Nanobody swaps against a PemK-like protein

Target, a PemK-like protein from Oscillospiraceae: MKIWEIWFAKFPFEEDPSIEKERPVIILNVDPLEVLSVKVTSHKIRNEDEYDIAIEHWQEAGLRKPSVARISKAMFLDNNKFEYKIGTLHDDDKVSIFTKYKEYIERNN

Starting nanobody, numbered sequentially along the chain: QVQLQESGGGLVQAGGSLRLSCTYSGQTRRIVKLGWFRQAPGKERETVATIFTLDGSTQYADAVKGRFTISRDNAKDTVYLEMNSLKPEDTAVYYCASLRLVGPGRYEDNWGQGTQVTVSS

Every structure and binding outcome below was computed rather than measured.

Candidate 1. Gly103Arg + Tyr107Lys changed the binder's CDR3, where Gly103 had grazed target Ala74 and Met75, and Tyr107 had rested against target Tyr104, Ile105 and Asn108. The candidate ranked far higher and became the parent sequence. Arg103 reached target Pro17, while Lys107 stayed against target Tyr104 and hydrogen-bonded to the backbones of target Tyr104 and Arg107. Lysine may suit the exposed carbonyls at this helix end, although the two contributions were not separated.

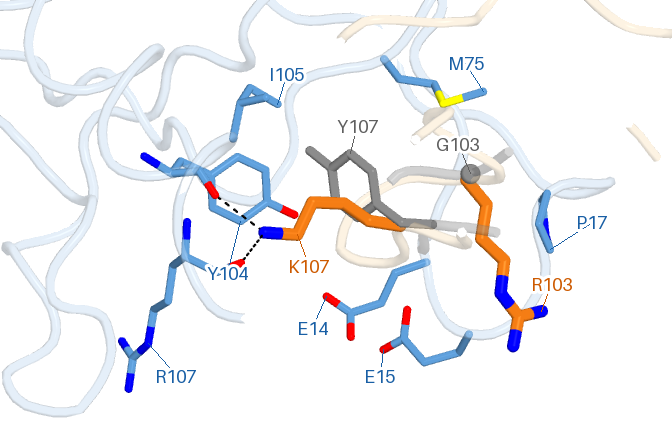
Tyr107Lys and Gly103Arg near target Pro17, Tyr104 and Arg107, with old side chains gray, new ones orange and target residues blue. These views use one predicted model apiece and draw its polar contacts as dashes; the discussion ignores those that don't recur across predictions.

Candidate 2. Arg30Asn + Leu101Trp replaced a CDR1 arginine salt-bridged to target Glu34 and a CDR3 leucine covering target Ala74, Met75 and Phe76. Predicted binding was much weaker. Asn30 touched only target Phe76. Trp101 spread toward target Tyr104 and hydrogen-bonded to target Tyr101, while binder Lys107 lost its bonds to the target backbone. The bulky indole may have crowded that lysine.

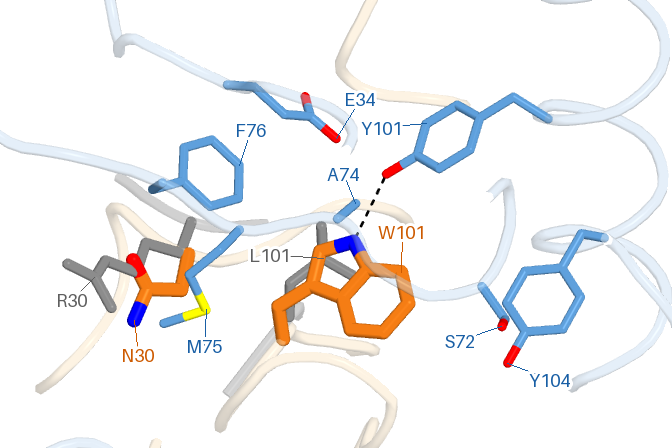
Leu101Trp and Arg30Asn beside target Glu34, Phe76 and Tyr101.

Candidate 3. Phe52His + Asp55Glu + Gly105Ala altered two loops. In CDR2, Phe52 had lain against target Lys102, Ile105 and Glu106, and Asp55 had paired with target Lys102; in CDR3, Gly105 had shared a backbone hydrogen bond with target Ser72. The result ranked far lower. It could not be placed reliably on the target, so no contacts explained the drop.

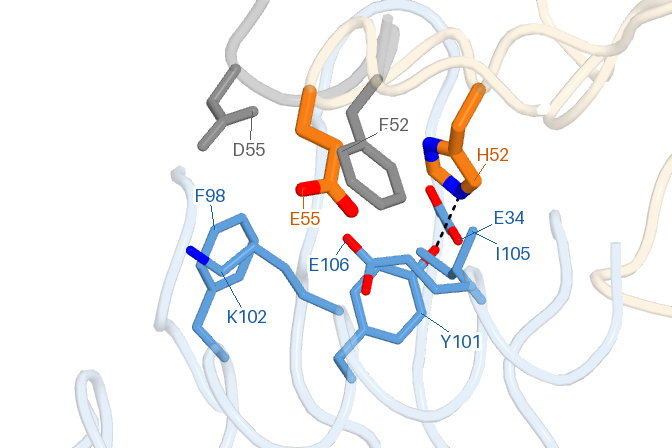
Phe52His and Asp55Glu with target Phe98, Lys102 and Ile105.

Candidate 4. Lys33Phe + Arg103Gly + Lys107Tyr replaced a CDR1 lysine salt-bridged to target Glu106 and reverted the residues touching target Pro17 and the helix end. The modelled interaction got much weaker. Phe33 met target Ile105 and Glu106 without a charge pair, Gly103 lost target Pro17, and Tyr107 made no backbone bonds. Removing three positive charges probably cost too much polar contact.

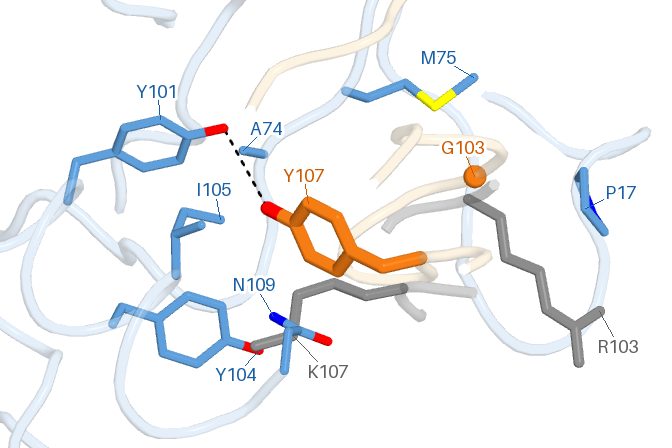
Lys107Tyr and Arg103Gly near target Pro17, Met75 and Tyr104.

Candidate 5. Arg30Thr + Ser57Lys + Leu101Lys changed the partner of target Glu34, a CDR2 serine hydrogen-bonded to target Lys102, and the leucine over target Ala74 to Phe76. This candidate ranked far worse and yielded no dependable pose. Lysine might have been repelled by target Lys102 or poorly accommodated on the nonpolar patch, but both ideas remained conjecture.

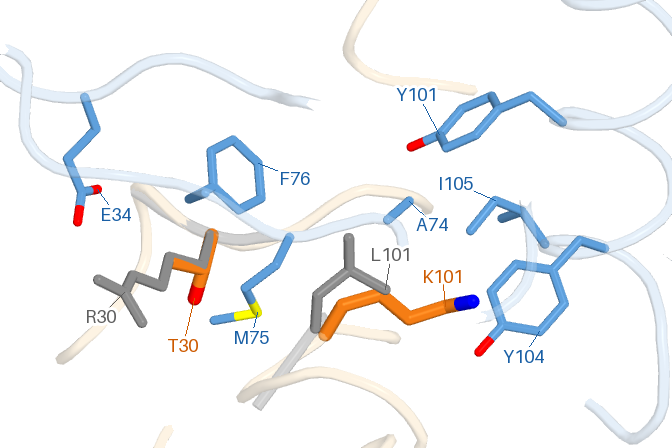
Leu101Lys and Arg30Thr, laid onto the parent pose, near target Glu34, Met75 and Phe76.

Candidate 6. Arg30Trp alone replaced the arginine that bridged to target Glu34 and leaned on target Met75 and Phe76. The ranking was essentially unchanged, and the parent sequence was kept. Trp30 retained both nonpolar contacts, while binder Arg29 gained a salt bridge to target Asp31 and contact with target Pro32. The original bridge appeared dispensable, or at least replaceable.

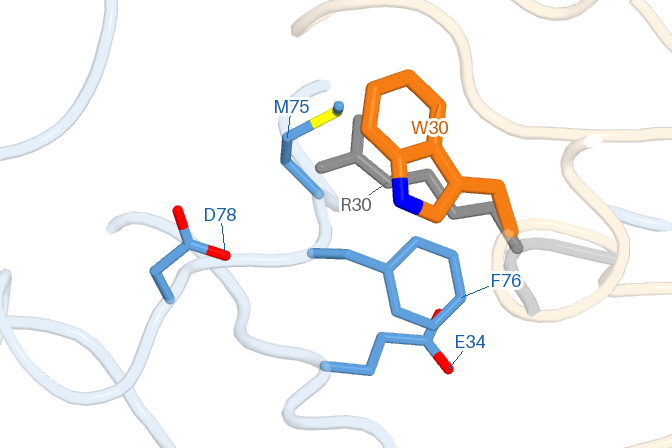
Arg30Trp beside target Glu34, Met75 and Phe76.

Candidate 7. Pro104Ala + Lys107Tyr exchanged the helix-end lysine and a CDR3 proline nestled among target Phe11, Pro12, Glu14, Lys73 and Met75. The pair was expected to hurt badly. Ala104 kept only target Met75, Tyr107 lay against target Tyr104, Ile105 and Asn109, and binder Arg103 left target Pro17. Proline may have both filled this site and stiffened the loop.

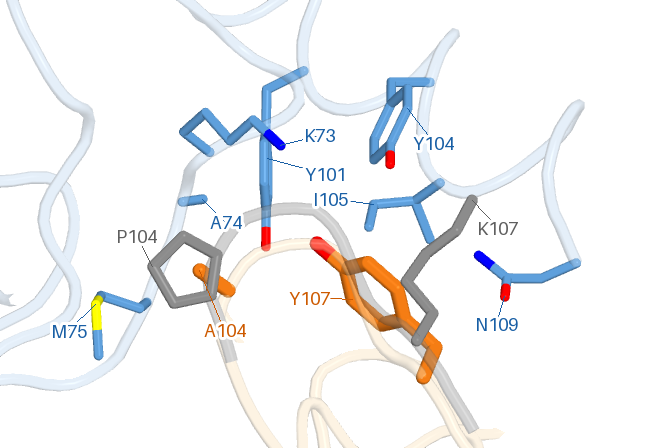
Pro104Ala and Lys107Tyr with target Met75, Tyr104 and Ile105.

Candidate 8. Phe52Leu + Leu54Phe + Asp55Asn reworked CDR2. Phe52 had rested on the target helix, Leu54 had touched target Asn29, Leu36, Phe98 and Tyr101, and Asp55 had bridged to target Lys102. The candidate was predicted to bind far more weakly. Leu52 touched only target Lys102, Phe54 shifted toward target Ile3 and Leu28, and the salt bridges from binder positions 55 and 33 disappeared. Lost charge pairing and excess bulk at 54 were plausible causes.

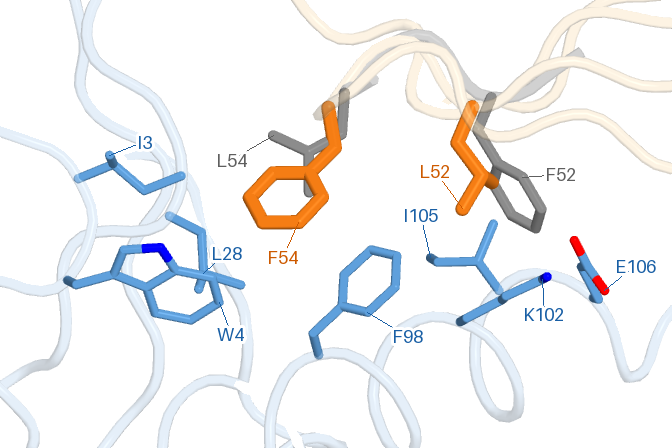
Leu54Phe and Phe52Leu near target Ile3, Leu28, Phe98 and Lys102.

Candidate 9. Phe52Leu alone removed the ring lying against target Lys102, Ile105 and Glu106. It ranked higher and became the parent sequence. Leu52 kept target Lys102 and Glu106, and binder Lys33 and Thr50 gained hydrogen bonds to that glutamate, although binder Ser57 and Lys107 each lost one elsewhere. The smaller side chain perhaps let its neighbours approach the helix. Candidate 8's decline therefore probably involved its other swaps.

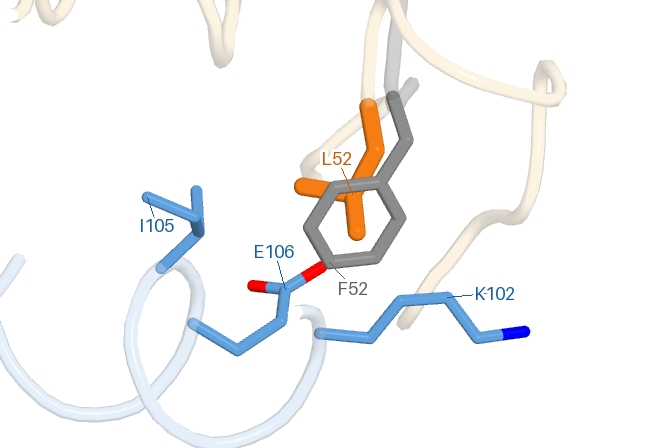
Phe52Leu against target Lys102, Ile105 and Glu106.

Candidate 10. Arg30Phe + Leu54Met replaced the partner of target Glu34 and the leucine touching target Asn29, Phe98 and Tyr101. The modelled interaction weakened. Phe30 met only target Phe76, while Met54 traded target Asn29 for Leu28. Because tryptophan had been tolerated at 30, the flexible methionine was the likelier liability, though it was not tested alone.

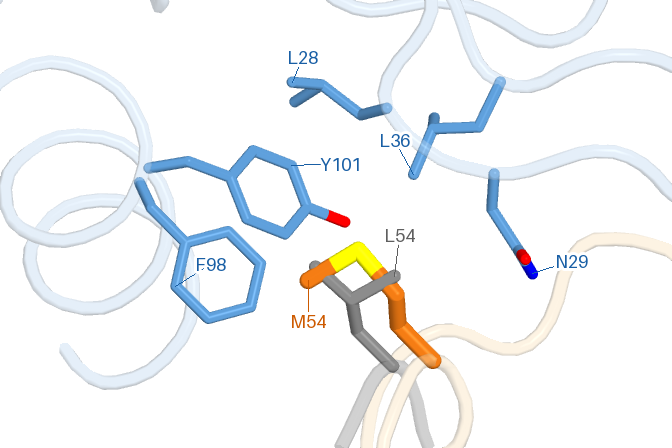
Leu54Met among target Leu28, Asn29, Phe98 and Tyr101.

Candidate 11. Leu52Tyr + Leu101Met + Pro104Ser changed the leucine on target Lys102 and Glu106, the leucine on target Ala74 to Phe76, and the proline beside target Phe11. The ranking fell sharply. Tyr52 hydrogen-bonded to target Glu106, but Met101 kept only target Phe76 and Ser104 scarcely reached the surface. Thinner CDR3 packing probably outweighed the new polar contacts.

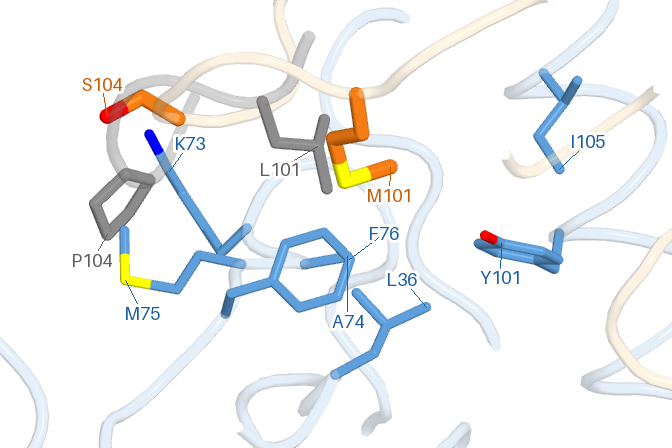
Pro104Ser and Leu101Met near target Ala74, Met75 and Phe76.

Candidate 12. Arg103Glu reversed the charge of the CDR3 residue resting on target Pro17. Binding was predicted to be weaker. Glu103 only brushed that proline, binder Arg30 and Leu101 lost target Met75, and binder Lys33 lost its salt bridge. Repulsion from target Glu14 and Glu15 was a likely reason, suggesting that this acidic loop preferred a positive partner.

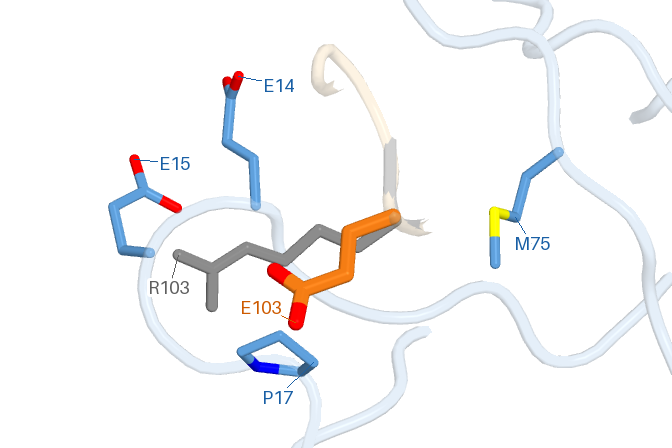
Arg103Glu beside target Glu14, Glu15 and Pro17.

Candidate 13. Arg103Gly + Pro104Ala + Lys107Tyr replaced the CDR3 residues touching target Pro17, the site around target Phe11, and the backbone of target Tyr104, respectively. It ranked lower than the parent sequence. Gly103 made little contact, Ala104 kept target Phe11, Lys73 and Met75 but lost Pro12 and Glu14, and Tyr107 lay on the helix without the hydrogen bond. Reduced contact with the target's acidic loop may have contributed.

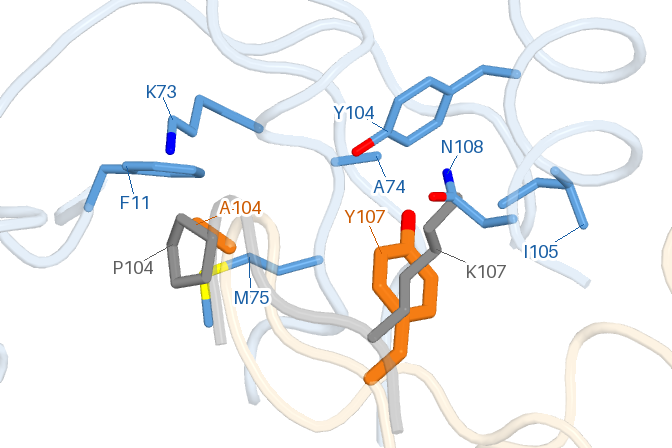
Pro104Ala and Lys107Tyr with target Phe11, Met75 and Tyr104.

Candidate 14. Arg29Ser + Lys33Arg + Leu54Ile spanned CDR1 and CDR2. Arg29 had only skimmed the target, Lys33 had engaged target Ile105 and Glu106, and Leu54 had touched target Asn29, Phe98 and Tyr101. Predicted to bind more tightly, this candidate became the parent sequence. Ser29 stayed peripheral and Ile54 kept both aromatic contacts. Arg33 retained the backbone bonds and exchanged the salt bridge for a hydrogen bond to target Asn108. Binder Thr47, in the framework, also bonded to that asparagine, and binder Arg103 and Lys107 gained bonds to the backbones of target Glu14 and Arg107. This wider network may explain the gain, but no single swap could be credited.

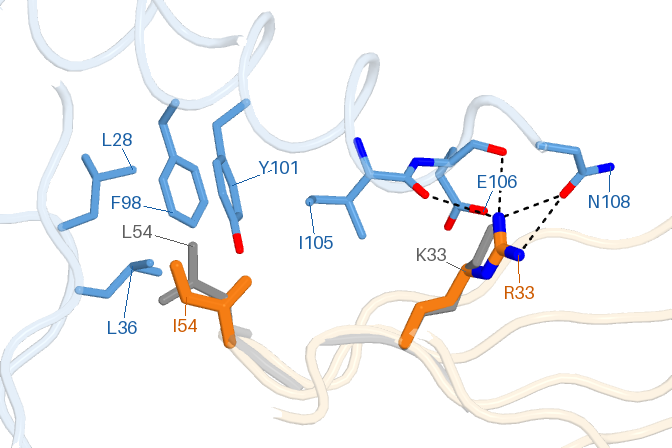
Lys33Arg and Leu54Ile near target Phe98, Tyr101, Glu106 and Asn108.

Candidate 15. Arg30Lys + Lys107Gln changed the partner of target Glu34 and the lysine bonded to the backbones of target Tyr104 and Arg107. Together they were expected to hurt. Lys30 kept the salt bridge but lost target Met75. Gln107 bonded to target Tyr104 and Asn108 in place of the backbone contacts, and binder Arg33 lost target Glu106 and Asn108. Disruption of the helix-end network seemed the likelier cause.

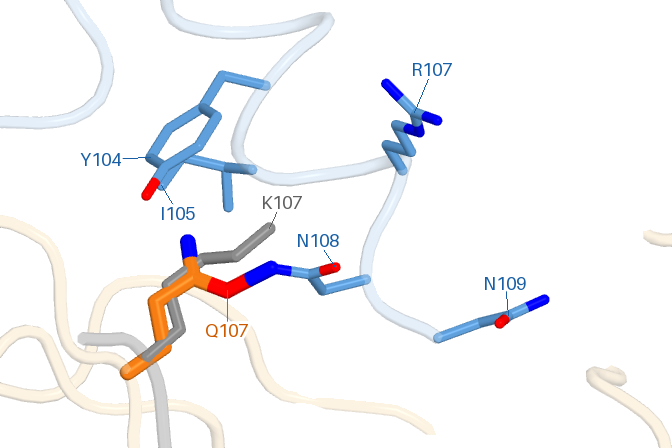
Lys107Gln beside target Tyr104, Arg107 and Asn108.

Candidate 16. Thr50Asn + Leu101Gly + Gly105His replaced a CDR2 threonine bonded to target Glu106, the leucine over target Ala74 to Phe76, and the glycine bonded to target Ser72. The modelled interaction became far weaker. All three positions lost nearly all contact. Glycine presumably left the nonpolar patch uncovered, and histidine may have disfavored the backbone shape that reached target Ser72.

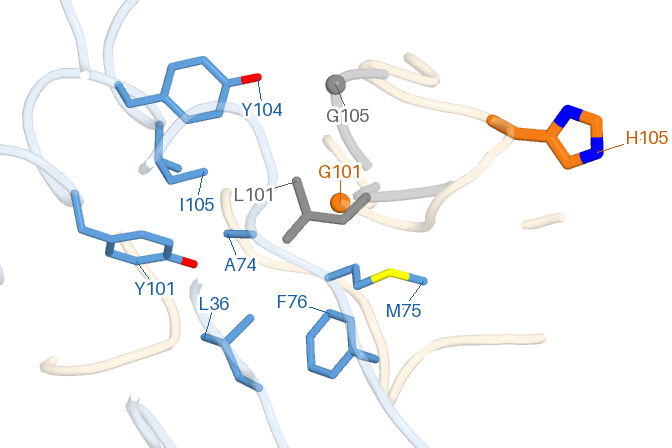
Leu101Gly and Gly105His near target Ala74, Met75, Phe76 and Tyr104.

Candidate 17. Arg30Tyr + Ile54Ser exchanged the arginine on target Glu34, Met75 and Phe76 and the isoleucine against target Phe98 and Tyr101. It ranked much worse, and its placement on the target was uncertain. A small polar serine would be expected to cover those two rings poorly, but no contacts were available to confirm this.

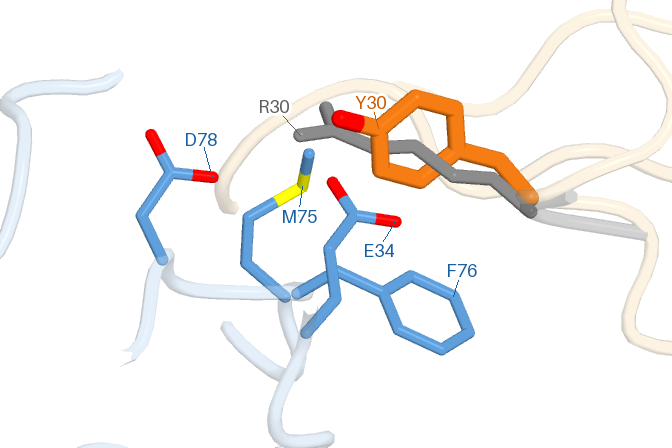
Arg30Tyr, laid onto the parent pose, beside target Glu34, Met75 and Phe76.

Candidate 18. Arg30Tyr alone replaced the same arginine, with its salt bridge to target Glu34. Predicted binding stayed about level, and the parent sequence was retained. Tyr30 touched only target Phe76, so the bridge again appeared optional. This pointed to Ile54Ser as the main liability in candidate 17.

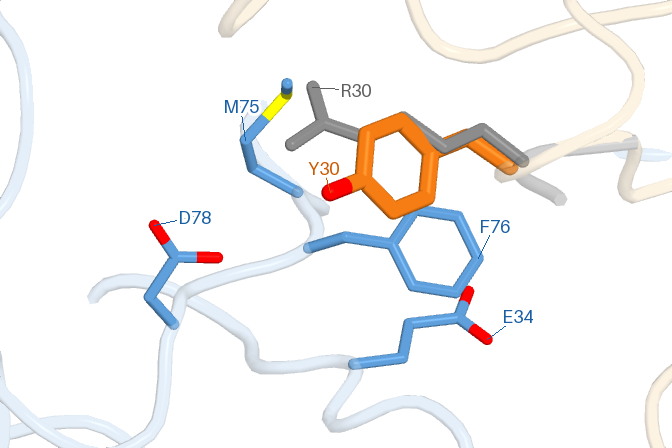
Arg30Tyr with target Glu34, Met75, Phe76 and Asp78.

The best design was candidate 14, which ranked far higher than the start and had a confidently predicted interface. It carried Arg29Ser + Lys33Arg + Phe52Leu + Leu54Ile + Gly103Arg + Tyr107Lys.

Final sequence: QVQLQESGGGLVQAGGSLRLSCTYSGQTSRIVRLGWFRQAPGKERETVATILTIDGSTQYADAVKGRFTISRDNAKDTVYLEMNSLKPEDTAVYYCASLRLVRPGRKEDNWGQGTQVTVSS

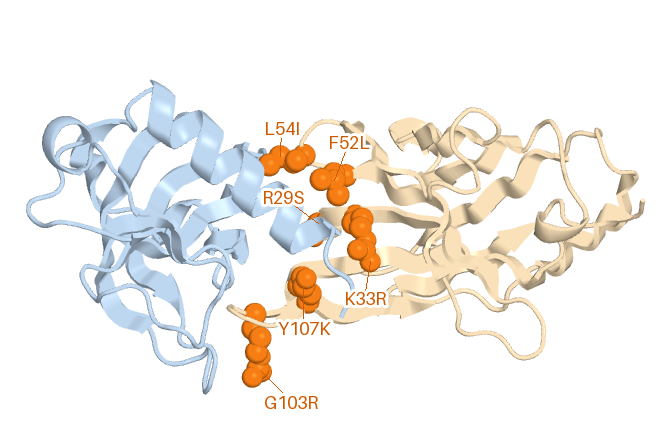
The whole final complex, with the target pale blue, the binder pale orange and side chains that differ from the start as orange spheres.

The predictions favored a binder that combined nonpolar packing along the target helix from Phe98 to Glu106 with hydrogen bonds at its end. On the binder, that meant leucine over phenylalanine at 52, a branched aliphatic residue at 54, Asp55 opposite target Lys102, and long positive side chains at 33 and 107 reaching the target backbone. In CDR3, they favored Leu101 over target Ala74 to Phe76, Arg103 beside the acidic loop, Pro104 against target Phe11 and Met75, and Gly105 bonded to target Ser72. Of these preferences, only those at 52 and 103 rested on single swaps; the others were inferred from combinations.

Binder position 30 was more permissive, accepting tryptophan or tyrosine against target Phe76 without clear gain or loss. The predictions disfavored a negative charge at 103, along with combinations that put serine or phenylalanine at 54, replaced Asp55, Leu101, Pro104 or Gly105, or removed the positive charge at 33 or 107.